# Mutating an antibody Fv against a GIY-YIG domain protein

The target was a GIY-YIG domain-containing protein from Burkholderiales, possibly one domain of a longer chain. Its binding site consisted mainly of helices and loops, with many basic side chains and several leucines.

Target sequence: MEFHLDANGTDGTRPLLYMWEIHDAQTGELRGRYVGKAVRGSRRPRNHYARNVRRLLASLPYRKCNPDGFRKVHRALATAVLKGDRITLTLLRNVGAEEDINEAERATIEATGCTLNG

Starting heavy and light variable domains: VH: QVQLVESGGGVVRPGRSLRLSCAASGFILGEEGMNWVRQAPGKGLEWVAYISPFGARIYYRDSVKGRFTISRDDSKNTLYLQMNSLRTEDTAVYYCARMHAVELDMDVGIDIMDVWGLGTTVTVSS VL: DIVMTQSPLSLSVTPGEPASISCRSSQSLVNDDGLNLLDWYLQKPGHSPQLLIYLASKRFSGVPDRFSGSGSGTEYTLKISRVEAEDVGVYYCMQSLKHPLTFGQGTKLEIK

Predicted complex (target, then binder):
């Protein structure tokens, strides 16, 4: 899966919030948005979604007991790959040790109007 | 608004074929699991066939396997059920239903049939 | 195949009174995540089925709170605390653990 990384001044080696966005290749319209958290920096979100999209498009199962369990964001990213839409991963901000990263994620999902969470 | 509308039902003789269509609006059909479920007159609900997101897995009930084919056309956002070698016991109202993913936690989710079509009637009689 | 058995198959209830429908499966409906993959549907006369309850106990969007589900493993119950005229129809339990997806026989709810 090809995508553009926008580090947005965020330290990719520390805990952070990130955002996937899909824009129509022709019109530039936003087609979907997903917010997530990365406790160990940006390496996991860069690899996790690319792996799951490759598995989905190769007809490999999500899990043995749940072969069709790919999440809404995985499915939307897979569609974006097939259509040639623009995929962007933005590193939104770092989350400090004193902050509850789960609460920060929930608040950011609400504030950004995500369509792919849930 | 999310909607499913079936069409293509009718009255046919045994051994003939019909193709049912299910037009989806308000969502991308190819990203969802889709089912056909039927109901014979005065009887209960019976699952018929399933196609997974992106088409990787297809399942049929044993009584229709080899005779029915589930498929979809993503460019038309439409699900199909090709029904060959129809039998009188295939007489039913046929519904399409979306098998929608619900995320409960990062790696935990389930699928539910949250949206059903209005149904299309297939009558197989001599 | 997982066999789903409902009881009773028919139920006649005075408006405002409670109703209870049981559903039993031939094997456990608990998945690897500990979730009970048992759903309840209502089919009102002349209409397509509509989802009421999923995960044995969670109400689907727009479903009134007089509907509740409970149970685990192989035994499940749908309850209506106060039956209303609009609750008339056929209730089905369904398992989504394994293909083929299988429904109970249905329970017809009528008003006395």
């Amino acid at each position: 899966m090809e995508f553009h990384l926008d580090a947005n001044g965020t330290d990719g080696t520390r805990p952070l919030l990130y955002m996937w966005e899909i824009h129509d290749a022709q019109t530039g319209e936003l087609r979907g948005r997903y917010v997530g958290k990365a406790v160990r920096g940006s390496r996991r979100p860069r690899n996790h979604y690319a792996r799951n999209v490759r598995r989905l498009l190769a007809s490999l199962p999500y899990r043995k007991c749940n072969p069709d369990g790919f999440r809404k964001v995985h499915r939307a990213l897979a569609t974006a790959v097939l259509k040639g839409d623009r995929i962007t991963l933005t590193l939104l901000r770092n989350v400090g040790a004193e902050e509850d990263i789960n609460e920060a994620e929930r608040a950011t999902i609400e504030a950004t109007g995500c369509t792919l969470n849930g | 608004q999310v909607q499913l509308v079936e069409s293509g039902g009718g009255v046919v003789r045994p051994g003939r074929s019909l193709r049912l269509s299910c037009a989806a609006s308000g969502f991308i059909l190819g990203e969802e699991g889709m089912n056909w479920v039927r109901q014979a007159p005065g009887k209960g609900l019976e699952w018929v066939a399933y196609i997974s997101p992106f088409g990787a897995r297809i399942y049929y009930r044993d009584s229709v396997k080899g005779r029915f084919t589930i498929s979809r056309d993503d460019s038309k956002n439409t699900l199909y059920l090709q029904m060959n070698s129809l039998r009188t016991e295939d007489t039913a109202v046929y519904y399409c239903a979306r098998m929608h993913a619900v995320e409960l936690d990062m790696d935990v989710g389930i699928d539910i049939m949250d949206v059903w079509g209005l149904g299309t009637t297939v009558t197989v009689s001599s | 195949d997982i066999v789903m058995t409902q009881s009773p198959l028919s139920l006649s209830v005075t408006p405002g009174e409670p109703a209870s429908i049981s559903c039993r499966s031939s094997q456990s409906l608990v998945n690897d995540d500990g979730l009970n993959l048992l759903d309840w549907y209502l089919q009102k006369p002349g209409h397509s089925p509509q989802l009421l309850i999923y995960l044995a106990s969670k109400r689907f969007s727009g479903v009134p709170d007089r509907f509740s589900g409970s149970g685990s493993g192989t035994e499940y119950t749908l309850k209506i605390s106060r039956v209303e005229a609009e609750d008339v129809g056929v209730y089905y339990c369904m398992q989504s653990l394994k293909h083929p997806l299988t429904f109970g026989q249905g329970t017809k709810l009528e008003i006395k």

Residues are numbered sequentially along each chain, not by an antibody scheme. All structures and binding outcomes were predictions, with no experimental measurements behind them. Each variant was built on and compared with the current lead, initially the starting design.

## Heavy Ala101 to Leu and Met106 to Glu

In CDR-H3, heavy Ala101 grazed target Phe70 and Arg75, while heavy Met106 brushed target Lys37, Arg44 and Arg71. The pair of mutations was computed to be strongly favorable and gave the new lead. Leu101 rested against target Arg75, and Glu106 formed a salt bridge with target Arg44. Added packing and charge pairing may both have helped, but neither was tested alone.

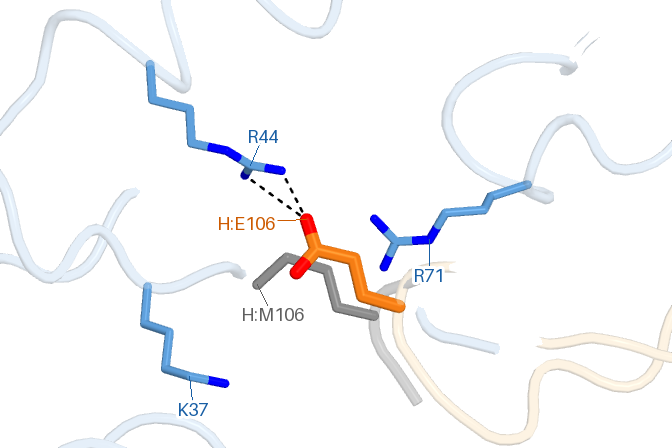
Heavy Met106 (gray) to Glu (orange), with target Lys37, Arg44 and Arg71 (blue). Each close-up shows one of several predicted models, with close polar atoms joined by dashes; only those that persist from model to model count as bonds in the text.

## Heavy Glu31 to Lys

Heavy Glu31, in CDR-H1, lay against target Arg75, hydrogen-bonded to it through its own backbone, and also bonded to target Thr79. The variant was predicted to bind far more weakly. It had no reliable pose, plausibly because lysine put a positive charge beside the arginine.

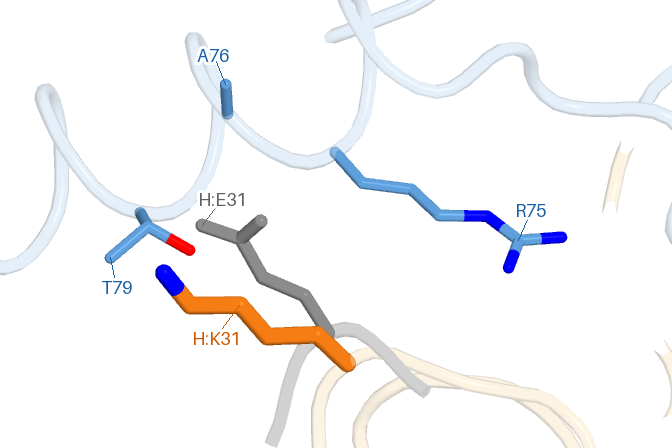
Heavy Glu31 to Lys, with target Arg75, Ala76 and Thr79.

## Heavy Asp107 to Tyr

Heavy Asp107, in CDR-H3, hydrogen-bonded to target Tyr62 and, through its backbone, to target Arg63. Tyrosine was predicted to be beneficial and was carried forward. The Arg63 bond remained, and the backbones of heavy Asp105, Tyr107 and Val108 gained bonds to target Arg71. The benefit may have come from a better-seated loop rather than from ring contacts.

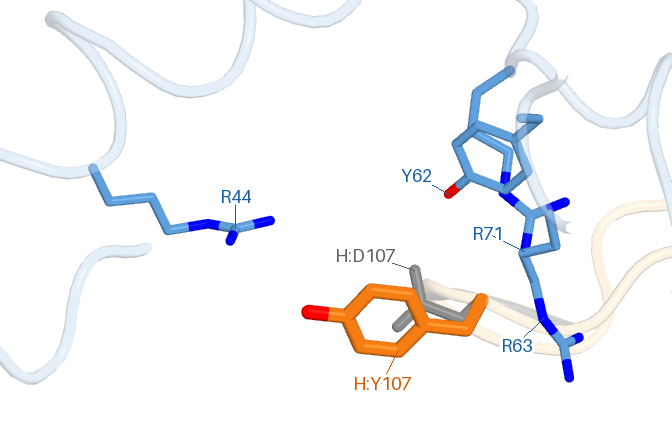
Heavy Asp107 to Tyr, with target Tyr62, Arg63 and Arg71.

## Heavy Glu103 to Arg

Heavy Glu103, in CDR-H3, touched target Arg71 and Gly118 and hydrogen-bonded to the backbone of target Lys72. Arginine was computed to be highly unfavorable. The complex became uncertain, probably reflecting repulsion from those basic neighbors and the loss of a hydrogen-bond acceptor.

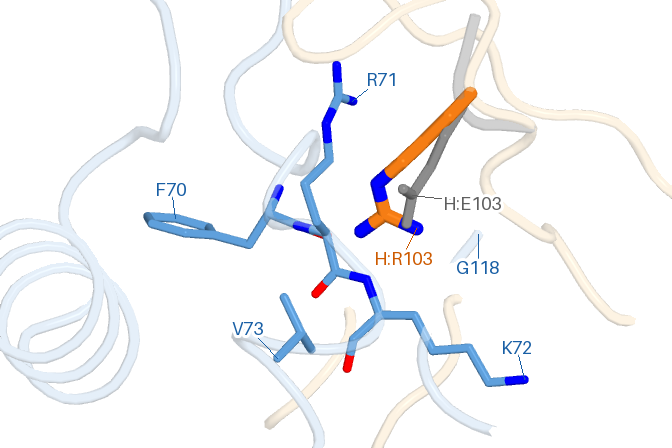
Heavy Glu103 to Arg, overlaid on the lead's pose, with target Arg71, Lys72 and Gly118.

## Heavy Gly33 to Asp and Arg57 to Ile

Heavy Gly33, in CDR-H1, just reached target Arg75. Heavy Arg57, in CDR-H2, lay along target Pro67 and Asp68, bonding to the proline's backbone and forming a salt bridge with the aspartate. Together the mutations were predicted to be very harmful, and no dependable pose emerged. Either the lost salt bridge or crowding at the former glycine could have been responsible.

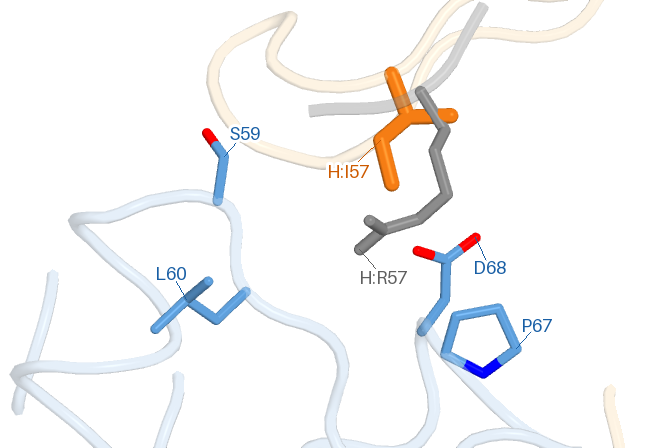
Heavy Arg57 to Ile, overlaid on the lead's pose, with target Pro67 and Asp68.

## Heavy Tyr50 to Leu and Glu103 to Asp

Heavy Tyr50, in CDR-H2, hydrogen-bonded to target Asp68, while heavy Glu103 met target Arg71, Lys72 and Gly118. This variant was predicted to bind much more weakly. Leu50 made no lasting contact, whereas Asp103 kept its partners and formed a salt bridge with target Arg71. That suggested the missing tyrosine hydroxyl mattered, although CDR-H3 also lost backbone bonds to Arg71 and the shorter acid may have contributed.

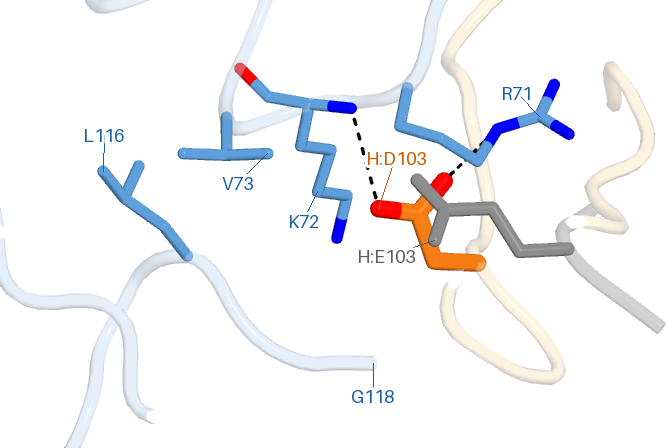
Heavy Glu103 to Asp, with target Arg71, Lys72 and Gly118.

## Heavy Phe54 to Ile

Heavy Phe54, in CDR-H2, nestled among target Leu56, Arg75, Ala78 and Leu82. Isoleucine was predicted to be severely deleterious, and the antibody could not be placed reliably. A smaller, branched side chain probably could not fill this largely nonpolar patch as the ring had.

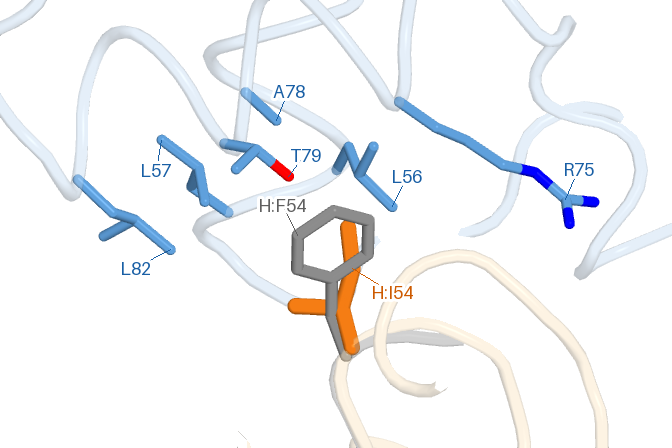
Heavy Phe54 to Ile, overlaid on the lead's pose, with target Leu56, Arg75, Ala78 and Leu82.

## Heavy Val108 to Tyr

The backbone of heavy Val108, in CDR-H3, hydrogen-bonded to target Arg71. The mutation was computed to be unfavorable. Tyr108 leaned on target Arg63, but both it and heavy Tyr107 lost their backbone bonds to Arg71, suggesting that the bulky ring shifted the loop.

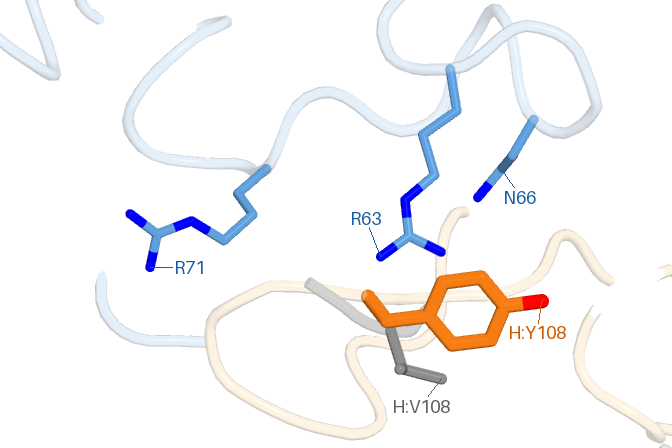
Heavy Val108 to Tyr, with target Arg63, Asn66 and Arg71.

## Heavy Tyr50 to Asp and Arg57 to Glu

Heavy Tyr50 and Arg57 both held target Asp68, by a hydrogen bond and a salt bridge respectively. Replacing them was predicted to be very harmful. No trustworthy pose remained, likely because two acids now faced a negatively charged residue.

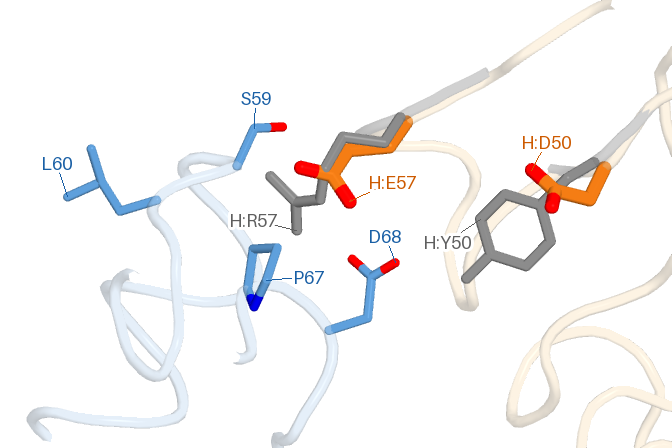
Heavy Tyr50 to Asp and Arg57 to Glu, overlaid on the lead's pose, with target Pro67 and Asp68.

## Heavy Pro53 to Tyr

Heavy Pro53, in CDR-H2, sat against target Asp68 and Arg75. With tyrosine there, the antibody was predicted to bind far more weakly, and its placement was uncertain. The large ring may not have fitted, or the loop may have needed proline's rigidity.

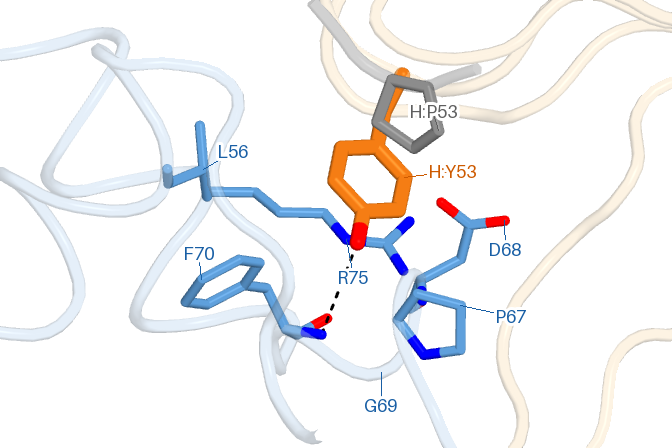
Heavy Pro53 to Tyr, with target Asp68 and Arg75.

## Heavy Leu101 to Tyr and light Asp32 to Thr

In the current lead, heavy Leu101 contacted target Gly69 and Arg71, and light Asp32, in CDR-L1, touched target Cys65. The combination was computed to be strongly unfavorable and gave no well-defined complex. Crowding by tyrosine was plausible, but could not be separated from the light-chain change.

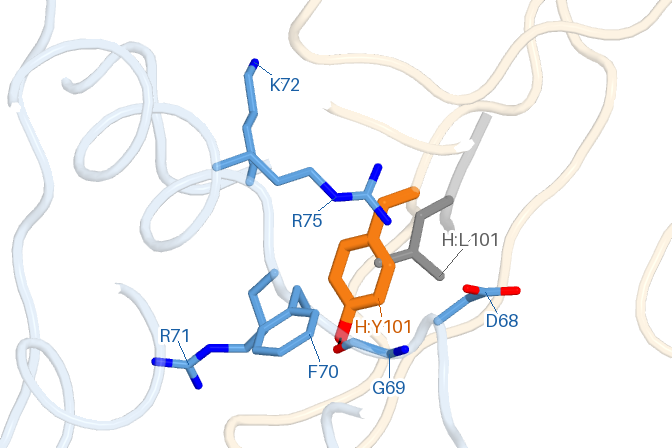
Heavy Leu101 to Tyr, with target Gly69, Arg71 and Arg75.

## Heavy Gly30 to Leu

Heavy Gly30, in CDR-H1, had no persistent contact with the target. The leucine variant was predicted to bind more tightly and became the current lead. Leu30 only skimmed target Thr79 and Leu82, but heavy Phe54 now reached target Leu57, heavy Leu101 moved from target Arg71 to Arg75, and heavy Glu103 formed a salt bridge with Arg71. The gain may therefore have been largely indirect.

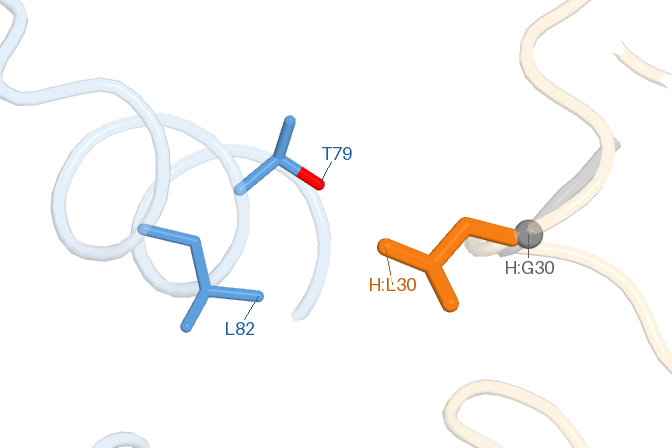
Heavy Gly30 to Leu, with target Thr79 and Leu82.

## Heavy Glu31 to Tyr and Arg57 to Asn

Heavy Glu31 engaged target Arg75 and Thr79, while heavy Arg57 gripped target Pro67 and Asp68. These mutations were predicted to be highly deleterious, leaving the pose unresolved. Short, neutral asparagine could not replace the salt bridge, though tyrosine's bulk may also have interfered.

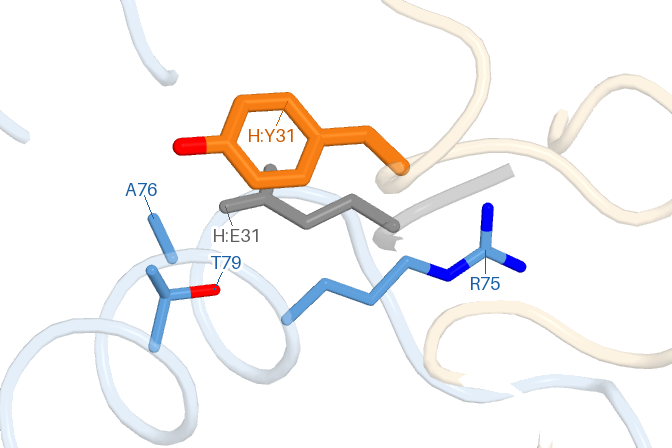
Heavy Glu31 to Tyr, with target Arg75, Ala76 and Thr79.

## Heavy Glu31 to Gln and Gly109 to Asn

Heavy Glu31 bonded to target Arg75 and Thr79, and the backbone of heavy Gly109, in CDR-H3, bonded to target Asn66. The pair was predicted to be neutral and was not kept. Gln31 preserved glutamate's contacts, while Asn109 hydrogen-bonded to target Asn66 and the backbone of target Gly69. Heavy position 31 thus seemed to need hydrogen bonding more than negative charge, unless the two mutations offset each other.

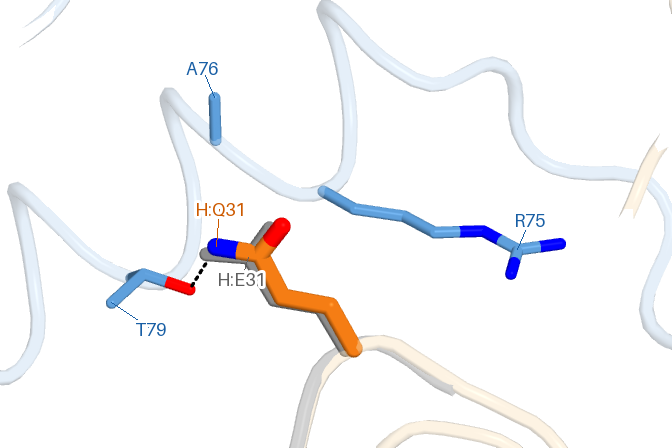
Heavy Glu31 to Gln, with target Arg75, Ala76 and Thr79.

## Heavy Phe54 to Tyr

Heavy Phe54 was surrounded by target Leu56, Leu57, Arg75, Ala78 and Leu82. Adding a hydroxyl was computed to be very unfavorable. Tyr54 hydrogen-bonded to target Thr79 and the Arg75 backbone but lost touch with Leu57 and Ala78. The new bonds apparently did not repay the poorer nonpolar fit.

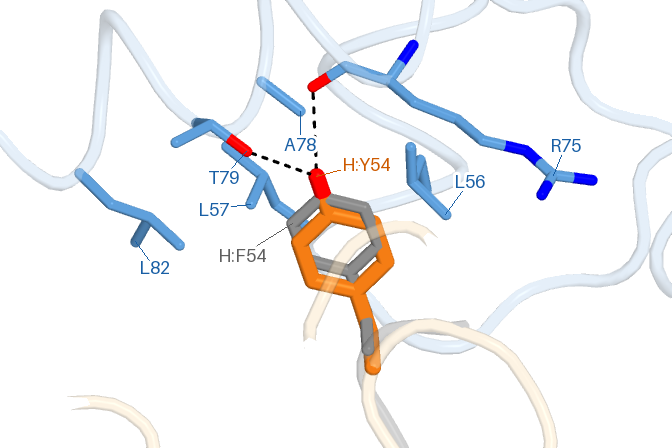
Heavy Phe54 to Tyr, with target Leu57, Arg75, Ala78 and Thr79.

## Heavy Glu103 to His

Heavy Glu103 paired with target Arg71, touched target Gly118 and bonded to the backbone of target Lys72. Histidine was predicted to be harmful. It retained only packing against Arg71, presumably because a mostly neutral ring could not stand in for the carboxylate.

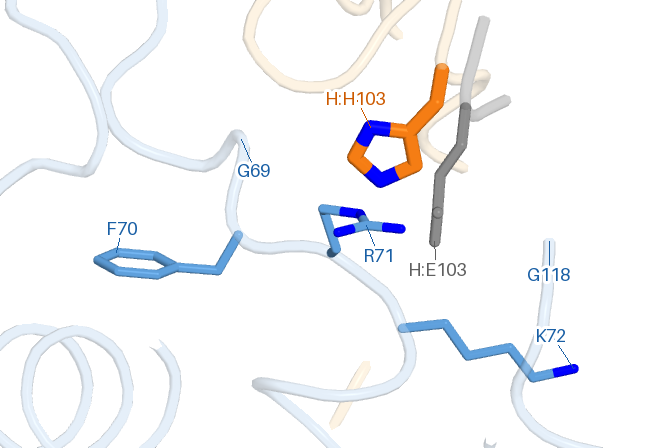
Heavy Glu103 to His, with target Arg71, Lys72 and Gly118.

## The best design and what the predictions favored

The best design carried heavy Gly30 to Leu, Ala101 to Leu, Met106 to Glu and Asp107 to Tyr, with the light chain unchanged. It was predicted to bind far more tightly than the start, through a confidently modelled interface.

Its sequence: VH: QVQLVESGGGVVRPGRSLRLSCAASGFILLEEGMNWVRQAPGKGLEWVAYISPFGARIYYRDSVKGRFTISRDDSKNTLYLQMNSLRTEDTAVYYCARMHLVELDEYVGIDIMDVWGLGTTVTVSS VL: DIVMTQSPLSLSVTPGEPASISCRSSQSLVNDDGLNLLDWYLQKPGHSPQLLIYLASKRFSGVPDRFSGSGSGTEYTLKISRVEAEDVGVYYCMQSLKHPLTFGQGTKLEIK

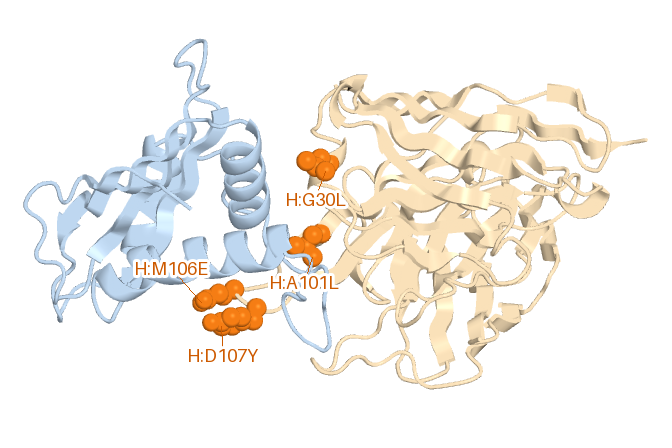
The whole final complex, with the target pale blue, the binder pale orange and the mutated side chains as orange spheres.

The predictions favored an interface carried mainly by the heavy chain. In CDR-H2, this meant phenylalanine at 54 for the nonpolar patch, compact proline at 53, and Tyr50 and Arg57 as hydrogen-bond donor and positive partner for target Asp68. In CDR-H3, it meant glutamates at 103 and 106 facing target Arg71 and Arg44, leucine at 101 for packing, and Tyr107 and Val108 in a loop that bonded through its backbone. CDR-H1 did best with leucine at 30 and glutamate, or possibly glutamine, at 31. Light Asp32 and Asp33 added contacts with target Cys65 and Arg63.

The predictions disfavored positive charge at heavy 31 or 103, histidine at heavy 103, tyrosine at heavy 53 or 108, and even conservative replacements of heavy Phe54. Every variant that removed heavy Tyr50 or Arg57 also fared poorly, although each carried two mutations.